Q: The target is the Pseudomonas syringae type III chaperone ShcF: MKNAFDLLIDRLAKDYKMPELPVNQHEHEVYCFDFKEVSIKIYQDAFKWVYFLSDIGVVDTLDSHACQRLLRLNEFNLSTPFFTVGLTERNGGVVHTRIPLLNLDSVEMRRVVEALLNVSGEVKKTFGFV

The starting nanobody, numbered sequentially, is: QVQLVESGGGLVRTGGSLRLSCAASGSIYIVLVMKWYRQAPGLQREWIATIWLFRPNQYASSVEGRFTGSRENEETVYLYLNNLEPEDTAVYYCEVYDYATSETYWGQGTQVTVSS

The predicted pose of the binder on its target:
Amino acid sequence: MKNAFDLLIDRLAKDYKMPELPVNQHEHEVYCFDFKEVSIKIYQDAFKWVYFLSDIGVVDTLDSHACQRLLRLNEFNLSTPFFTVGLTERNGGVVHTRIPLLNLDSVEMRRVVEALLNVSGEVKKTFGFV
Amino acid sequence: QVQLVESGGGLVRTGGSLRLSCAASGSIYIVLVMKWYRQAPGLQREWIATIWLFRPNQYASSVEGRFTGSRENEETVYLYLNNLEPEDTAVYYCEVYDYATSETYWGQGTQVTVSS
Repeated sequence: MKNAFDLLIDRLAKDYKMPELPVNQHEHEVYCFDFKEVSIKIYQDAFKWVYFLSDIGVVDTLDSHACQRLLRLNEFNLSTPFFTVGLTERNGGVVHTRIPLLNLDSVEMRRVVEALLNVSGEVKKTFGFV
Repeated sequence: QVQLVESGGGLVRTGGSLRLSCAASGSIYIVLVMKWYRQAPGLQREWIATIWLFRPNQYASSVEGRFTGSRENEETVYLYLNNLEPEDTAVYYCEVYDYATSETYWGQGTQVTVSS
């Protein structure tokens, strides 16, 4: 039987005309949505937080000026949700947020994904992640 | 599925100011980023500004310090053009890119003419 999170994922997949994902018996299943420019991972933890994460690729080098520009993308603002822009150890770019499951319905789910795509795609282009 | 409408262009003297606007409508869940371009006669369309709803804007070096963008709301973007020079004469366009579909949308453009 599909739980509330699985139903949100099914609706999202339908909205993007992607294959319906089978019900998974593994806890903390990660659902991956591949778009042309970026891929998005969505999963729920044991405490009913839903995580949205975009891998935007890697960049060879960032000088201190570029690093400052990247950090300033995280300046305080009133966006909801607030997306964090960060780097992994191998200069991989990531954009991510988390939202309580109780705050999500199918409309909000789609809005969050669209916002993540916007931020991720523009950061990817602006800073040259590939 | 997205329609963009620019307005606010006109004729001004050198040193003058204008406010351009871009209004978006249609099937958009959210538009966090709107871009401004311009095209002078006989030249290629040139990027001039990237206007974020909640993050710092970026500007081309040719207009930085003179042009300022802002968002009134999720559907409307302004571009304030200050200290205009004859070289700023162009048709100004707004642009939205839909990352889910990889579609680019343009407005019809608004003419800015700066006289000596």

A: All structures and binding effects here are computed, not measured.

Q: Binder I30 touches target E114 and A115, while Y99 contacts target E37 and the L117–K125 helix, hydrogen-bonding to E122 and K125. Should I30->L/Y99->L bind worse than the start?

A: Yes, it is predicted to bind worse. No reliable pose emerges to show why, and the start remains the parent sequence.

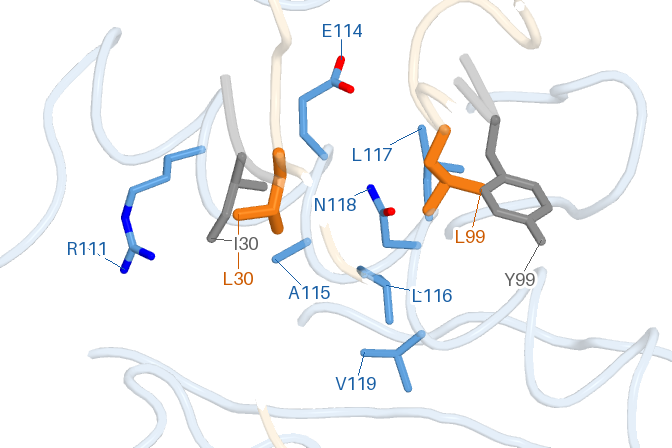
I30->L/Y99->L near target E114, A115 and N118, with old side chains gray, new ones orange and target residues blue. Throughout, dashed lines are the polar contacts of just the one model drawn; the text follows the consensus of the predictions, so the two can differ.

Q: Binder F54 contacts target N77 and S79, and S102 grazes target K36 and E37. Does F54->Y/S102->G improve affinity?

A: No, predicted affinity drops. The pose is too uncertain to interpret, and neither mutation is kept.

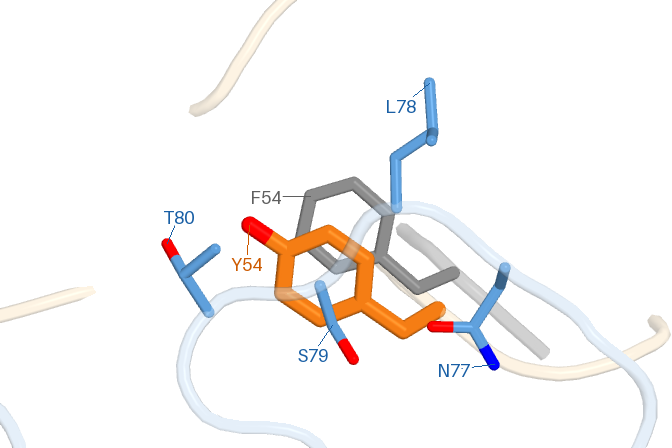
F54->Y near target N77 and S79.

Q: Binder R55, in CDR2, hydrogen-bonds to the target backbone at L73 and F83. Would R55->L hurt binding?

A: No, it is expected to help, and joins the parent sequence. The binder shifts, setting L55 against target R69 and L73, and I30 against target F83 and V119. Leucine probably suits this largely hydrophobic patch better than a charge does.

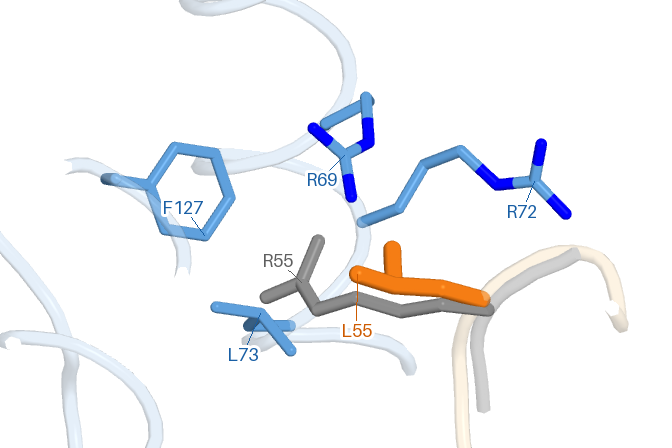
R55->L near target R69 and L73.

Q: Binder Y29 now touches target E114, A115 and N118; L32 meets target V119 and E122; F54 meets target L73 and N77. What affinity change is expected for Y29->F/L32->P/F54->Y?

A: A predicted increase, so all three carry forward. In another shifted pose, F29 touches target R110, R111 and E114, P32 meets target A115 and N118, and Y54 lies against target T80, P81, F83, A115 and V119. That broader aromatic packing may help, though no mutation is isolated.

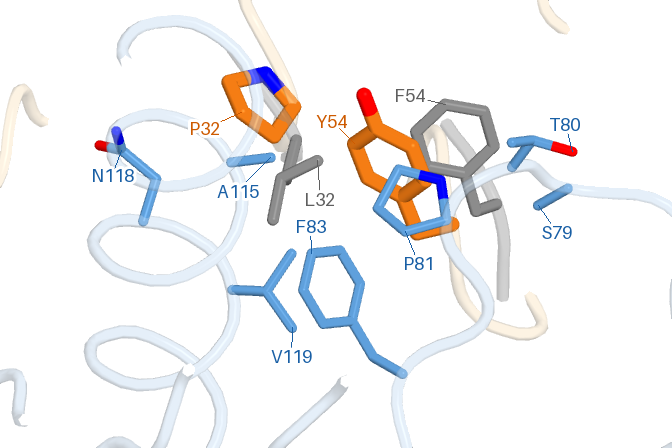
L32->P/F54->Y near target P81, F83, A115 and N118.

Q: Binder F29 touches target R110, R111 and E114, V33 meets target E122, and Y99 lies along the target helix. Is F29->L/V33->I/Y99->N likely to hurt the interaction?

A: Yes, severely, according to the prediction, which offers no dependable pose. The parent sequence stays.

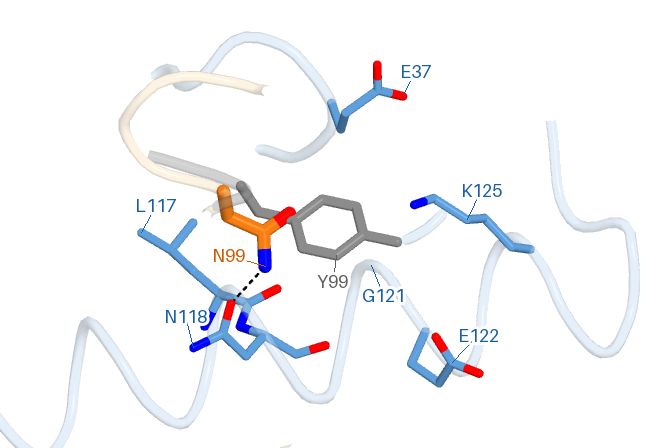
Y99->N near target N118, E122 and K125.

Q: What does Y99->N alone do to affinity? This CDR3 tyrosine touches target E37 and L117 and hydrogen-bonds with target N118, G121, E122 and K125.

A: It lowers predicted affinity sharply and is dropped. Asparagine reaches only target L117 and N118, and is probably too short to span the site.

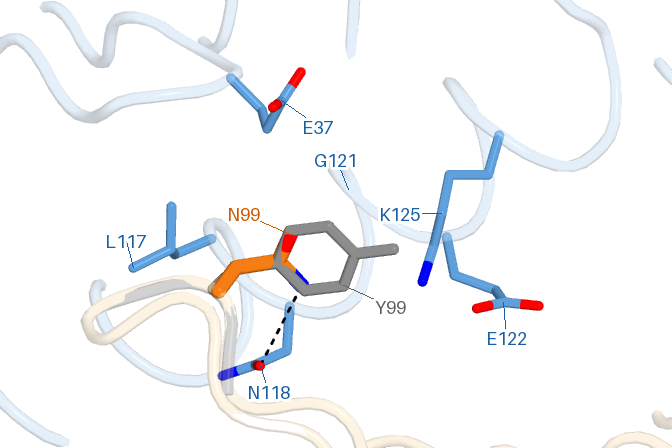
Y99->N near target L117, N118 and E122.

Q: Beside binder Y99 and its helix contacts, A100 touches target Y16. Should Y99->F/A100->F bind worse than the parent sequence?

A: Yes, far worse in the prediction, so both are discarded. With no trustworthy pose, the missing hydroxyl and the added bulk are both possible causes.

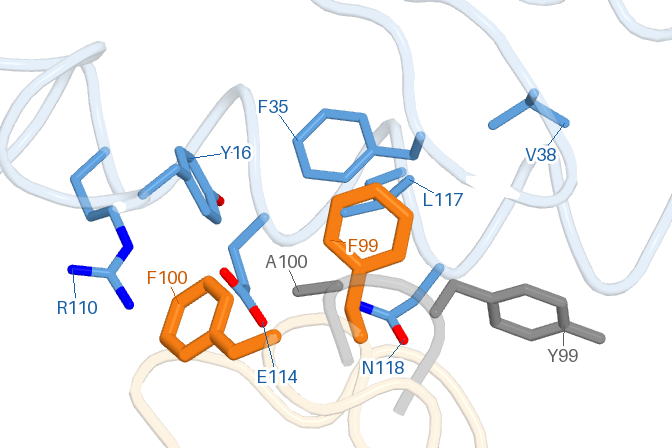
Y99->F/A100->F near target Y16, F35, L117 and N118.

Q: Binder K35 forms a salt bridge with target E122 but sits near the like-charged target K125. Does K35->Q improve affinity?

A: No, computed affinity falls steeply, so lysine stays. Glutamine hydrogen-bonds to target E122, but the salt bridge goes, as does binder Y99's bond to target K125. The charge pair apparently outweighs the nearby repulsion.

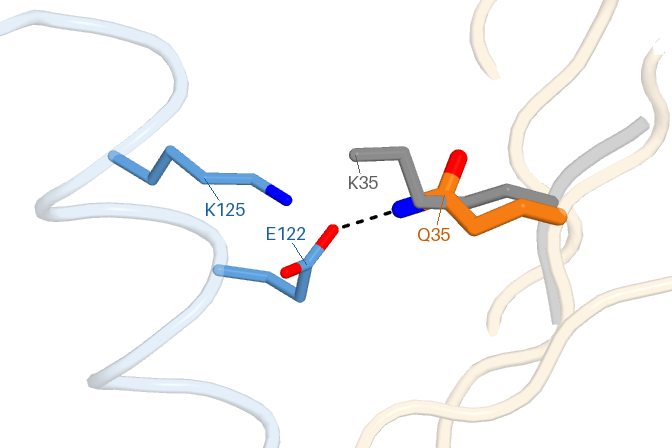
K35->Q near target E122 and K125.

Q: Binder P56 rests on target L73 and E75, and Y99 spans target E37 and the helix. Would P56->I/Y99->W hurt binding?

A: Yes, it is predicted to hurt badly, and neither is kept. I56 touches only target E75. W99 covers much the same surface as tyrosine but loses the hydrogen bonds to target K125 and the backbone of G121 and E122. Ring packing alone may be insufficient, though either mutation could be responsible.

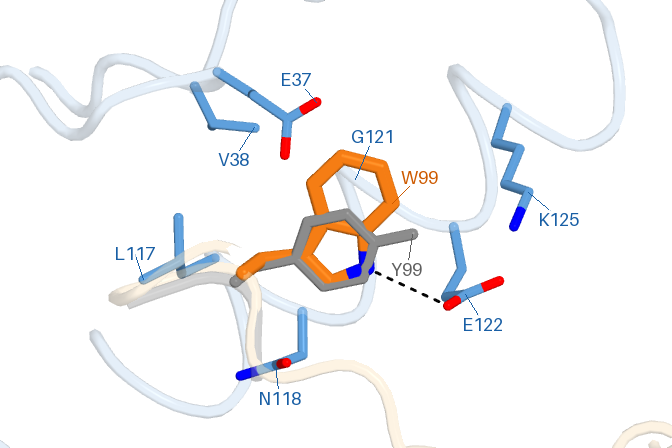
Y99->W near target E37, G121, E122 and K125.

Q: Binder S102 now hydrogen-bonds to target E37, while P56 meets target L73 and E75. What change is expected for P56->S/S102->G?

A: A large decrease in predicted affinity, so the parent sequence stands. S56 keeps proline's contacts and adds hydrogen bonds to the target backbone at R72 and L73, but G102 makes no lasting contact. The lost bond to target E37, or floppier loops, may outweigh those gains.

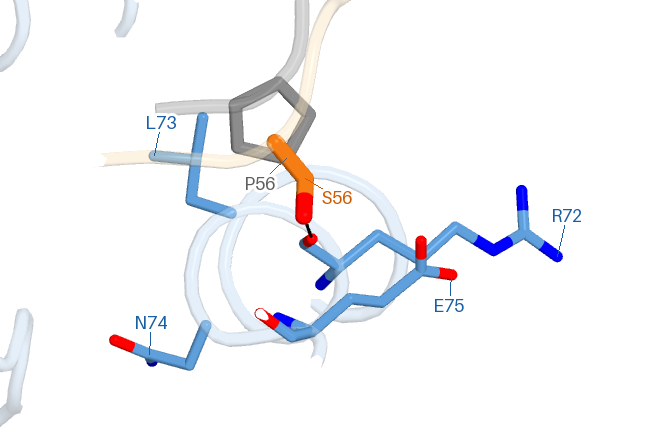
P56->S near target R72, L73 and E75.

Q: Binder Y97 hydrogen-bonds to target E37, which Y99 also touches beside the helix. Is Y97->H/Y99->R likely to hurt the interaction?

A: Yes, modelled binding is much weaker, and the variant is set aside. It cannot be placed reliably, so contacts offer no explanation.

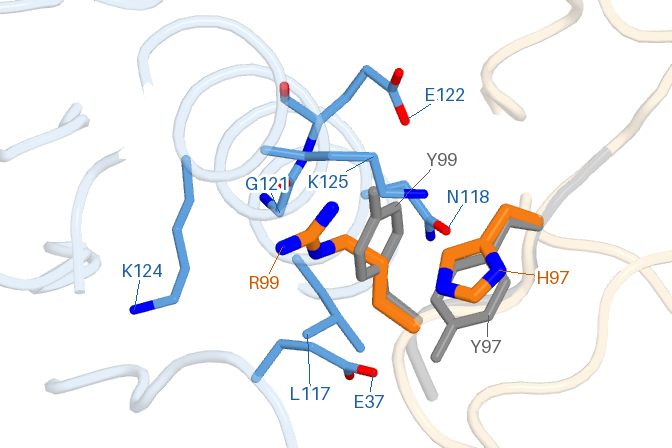
Y97->H/Y99->R near target E37, E122 and K125.

Q: Binder P32, in CDR1, touches target A115 and N118, and Y97 leans on target E37. Tell me what P32->Y/Y97->R does to affinity.

A: It raises predicted affinity, and both enter the parent sequence. Y32 keeps proline's contacts and adds a hydrogen bond to target E114. R97 forms a salt bridge with target E37, despite lying near target K125. Binder W52 and Q58 gain contact with target L73, while F29 and I30 leave target R111. Engaging the two glutamates plausibly helps, but the credit cannot be divided.

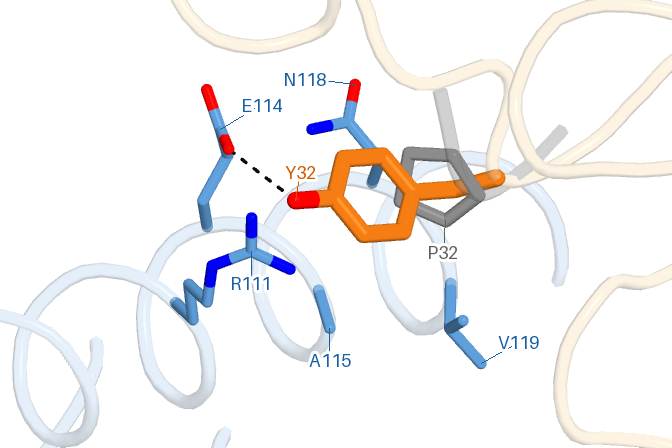
P32->Y near target E114, A115 and N118.

Q: Binder Y99 still touches target E37, L117 and G121 and hydrogen-bonds to target N118 and E122. Should Y99->K bind worse than this parent sequence?

A: Yes, it is predicted to bind far worse, so tyrosine stays. No clear pose emerges, but a flexible, charged chain probably cannot replace the ring and hydroxyl, even near glutamates.

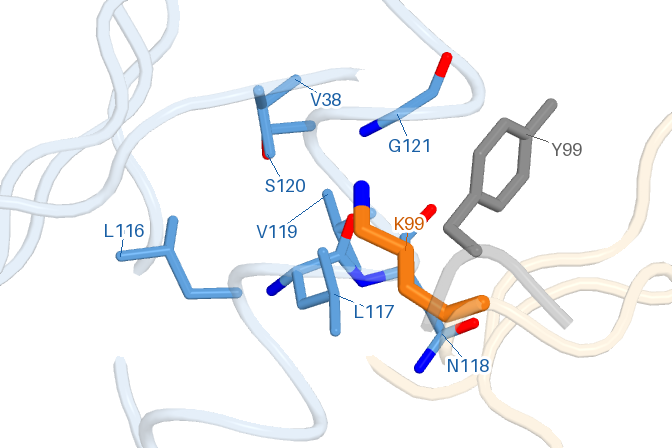
Y99->K near target L117, N118 and G121.

Q: Binder Y32 bonds to target E114, R97 to target E37, and Y99 to target N118 and E122. Does Y32->R/R97->K/Y99->V improve affinity?

A: No, expected affinity drops greatly, and none carries forward. The pose is unresolved. Losing Y99 could be enough, though the other mutations may contribute.

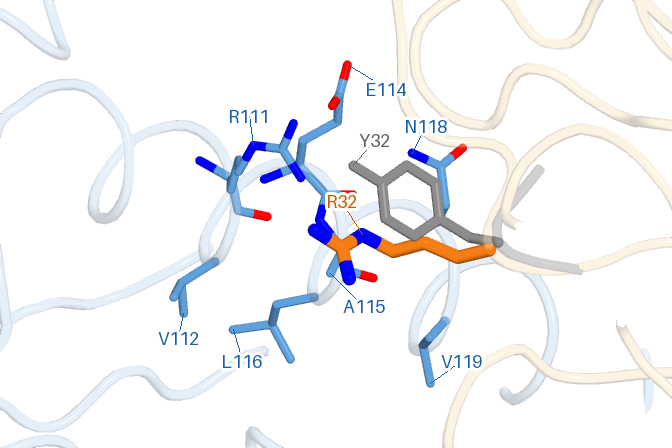
Y32->R near target E114, A115 and N118.

Q: Binder L55 now nestles against target L73, V85 and V119, with Y32 on target E114, A115 and N118, and V33 on target E122. Would Y32->I/V33->K/L55->I hurt binding?

A: Yes, the predicted loss is large, and the variant is rejected. Without a credible pose, no single mutation can be blamed.

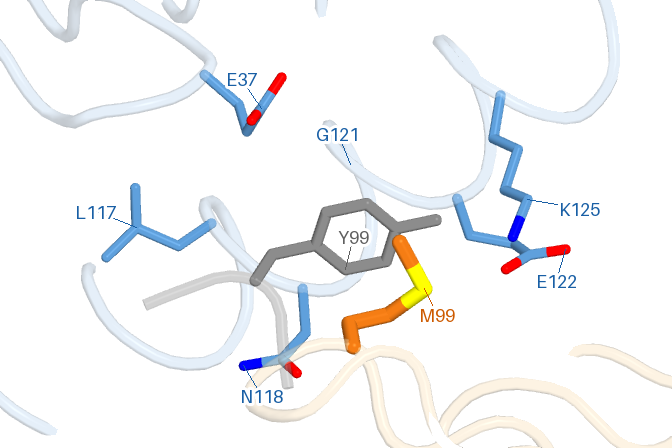
Y99->M near target N118, G121 and E122.



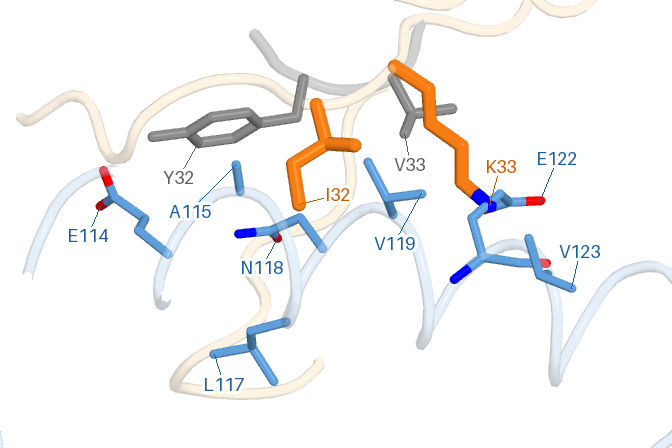
Y32->I/V33->K near target E114, N118 and E122.

Q: Just ahead of that triple mutation in the order of variants comes P56->G/Y99->M, made from the same parent sequence. Binder P56 rests on target L73 and E75, and Y99 on the helix. What affinity change is expected?

A: A large predicted decrease, so neither is kept. G56 makes only a backbone hydrogen bond with target L73, and M99 touches just target N118 and G121. Binder Y32's bond to target E114 and R97's salt bridge also go, suggesting the disturbance spreads.

Q: Given binder L55's contacts with target L73, V85 and V119, is L55->G likely to hurt the interaction?

A: Yes, computed binding is far weaker, so leucine stays. The pose is uncertain, but removing the side chain presumably leaves that hydrophobic patch unfilled.

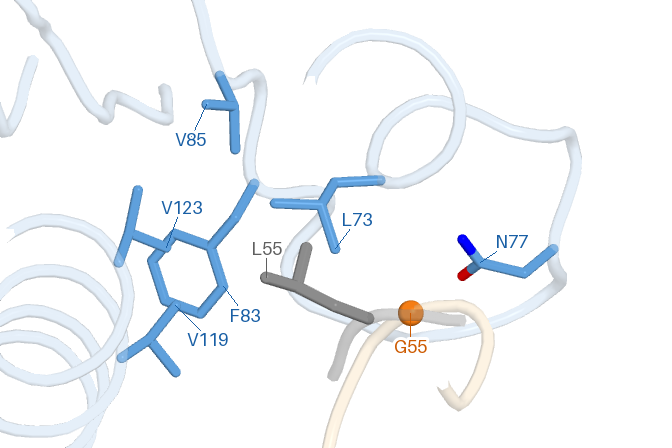
L55->G near target L73, V85 and V119.

Q: Binder Y32 hydrogen-bonds to target E114, and L55 fills that same patch. What does Y32->D/L55->V do to affinity?

A: It lowers predicted affinity heavily and is dropped. There is no firm pose, though aspartate might repel target E114 and valine might be too short.

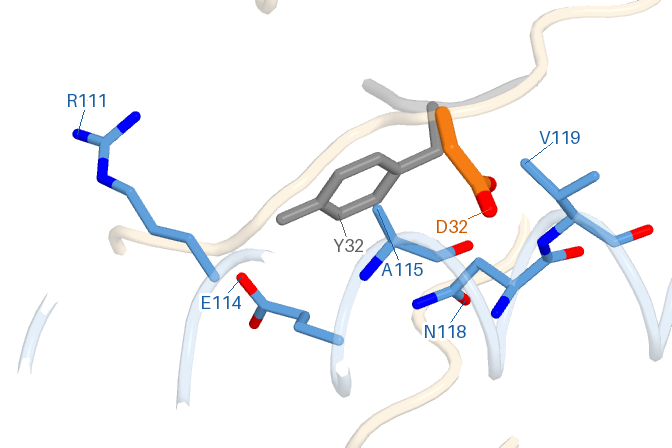
Y32->D near target E114, A115 and N118.

Q: Which design comes out best?

A: The one carrying Y29->F/L32->Y/F54->Y/R55->L/Y97->R, predicted to bind far better than the start, with a confidently modelled interface: QVQLVESGGGLVRTGGSLRLSCAASGSIFIVYVMKWYRQAPGLQREWIATIWLYLPNQYASSVEGRFTGSRENEETVYLYLNNLEPEDTAVYYCEVRDYATSETYWGQGTQVTVSS

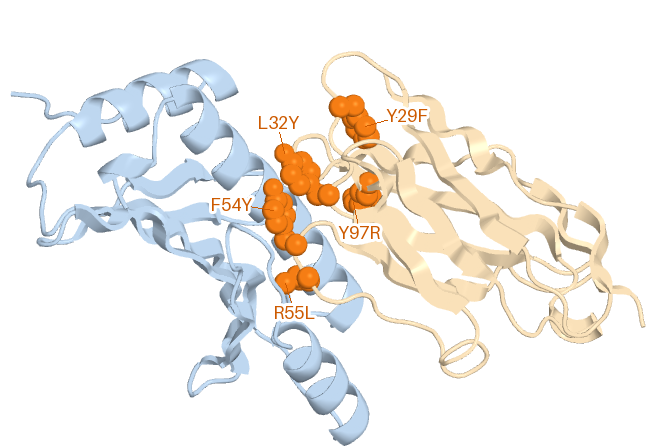
The final complex, with the target pale blue, the binder pale orange and side chains that differ from the start as orange spheres.

Q: What does this target want from a binder?

A: The predictions favor tyrosine at binder position 99 against the target helix, lysine at 35 paired with target E122, and leucine at 55 on target L73, V85 and V119. Single mutations support each. Evidence from combined mutations also favors tyrosine at 32 beside target E114, tyrosine at 54 on target P81 and F83, and arginine at 97 facing target E37. Binder W52 and P56 add packing around target L73.

They argue against neutralizing position 35, stripping the side chain from 55, or replacing Y99, since every variant without it fares worse. Variants lacking P56 or S102 also lose predicted affinity, though always alongside another mutation.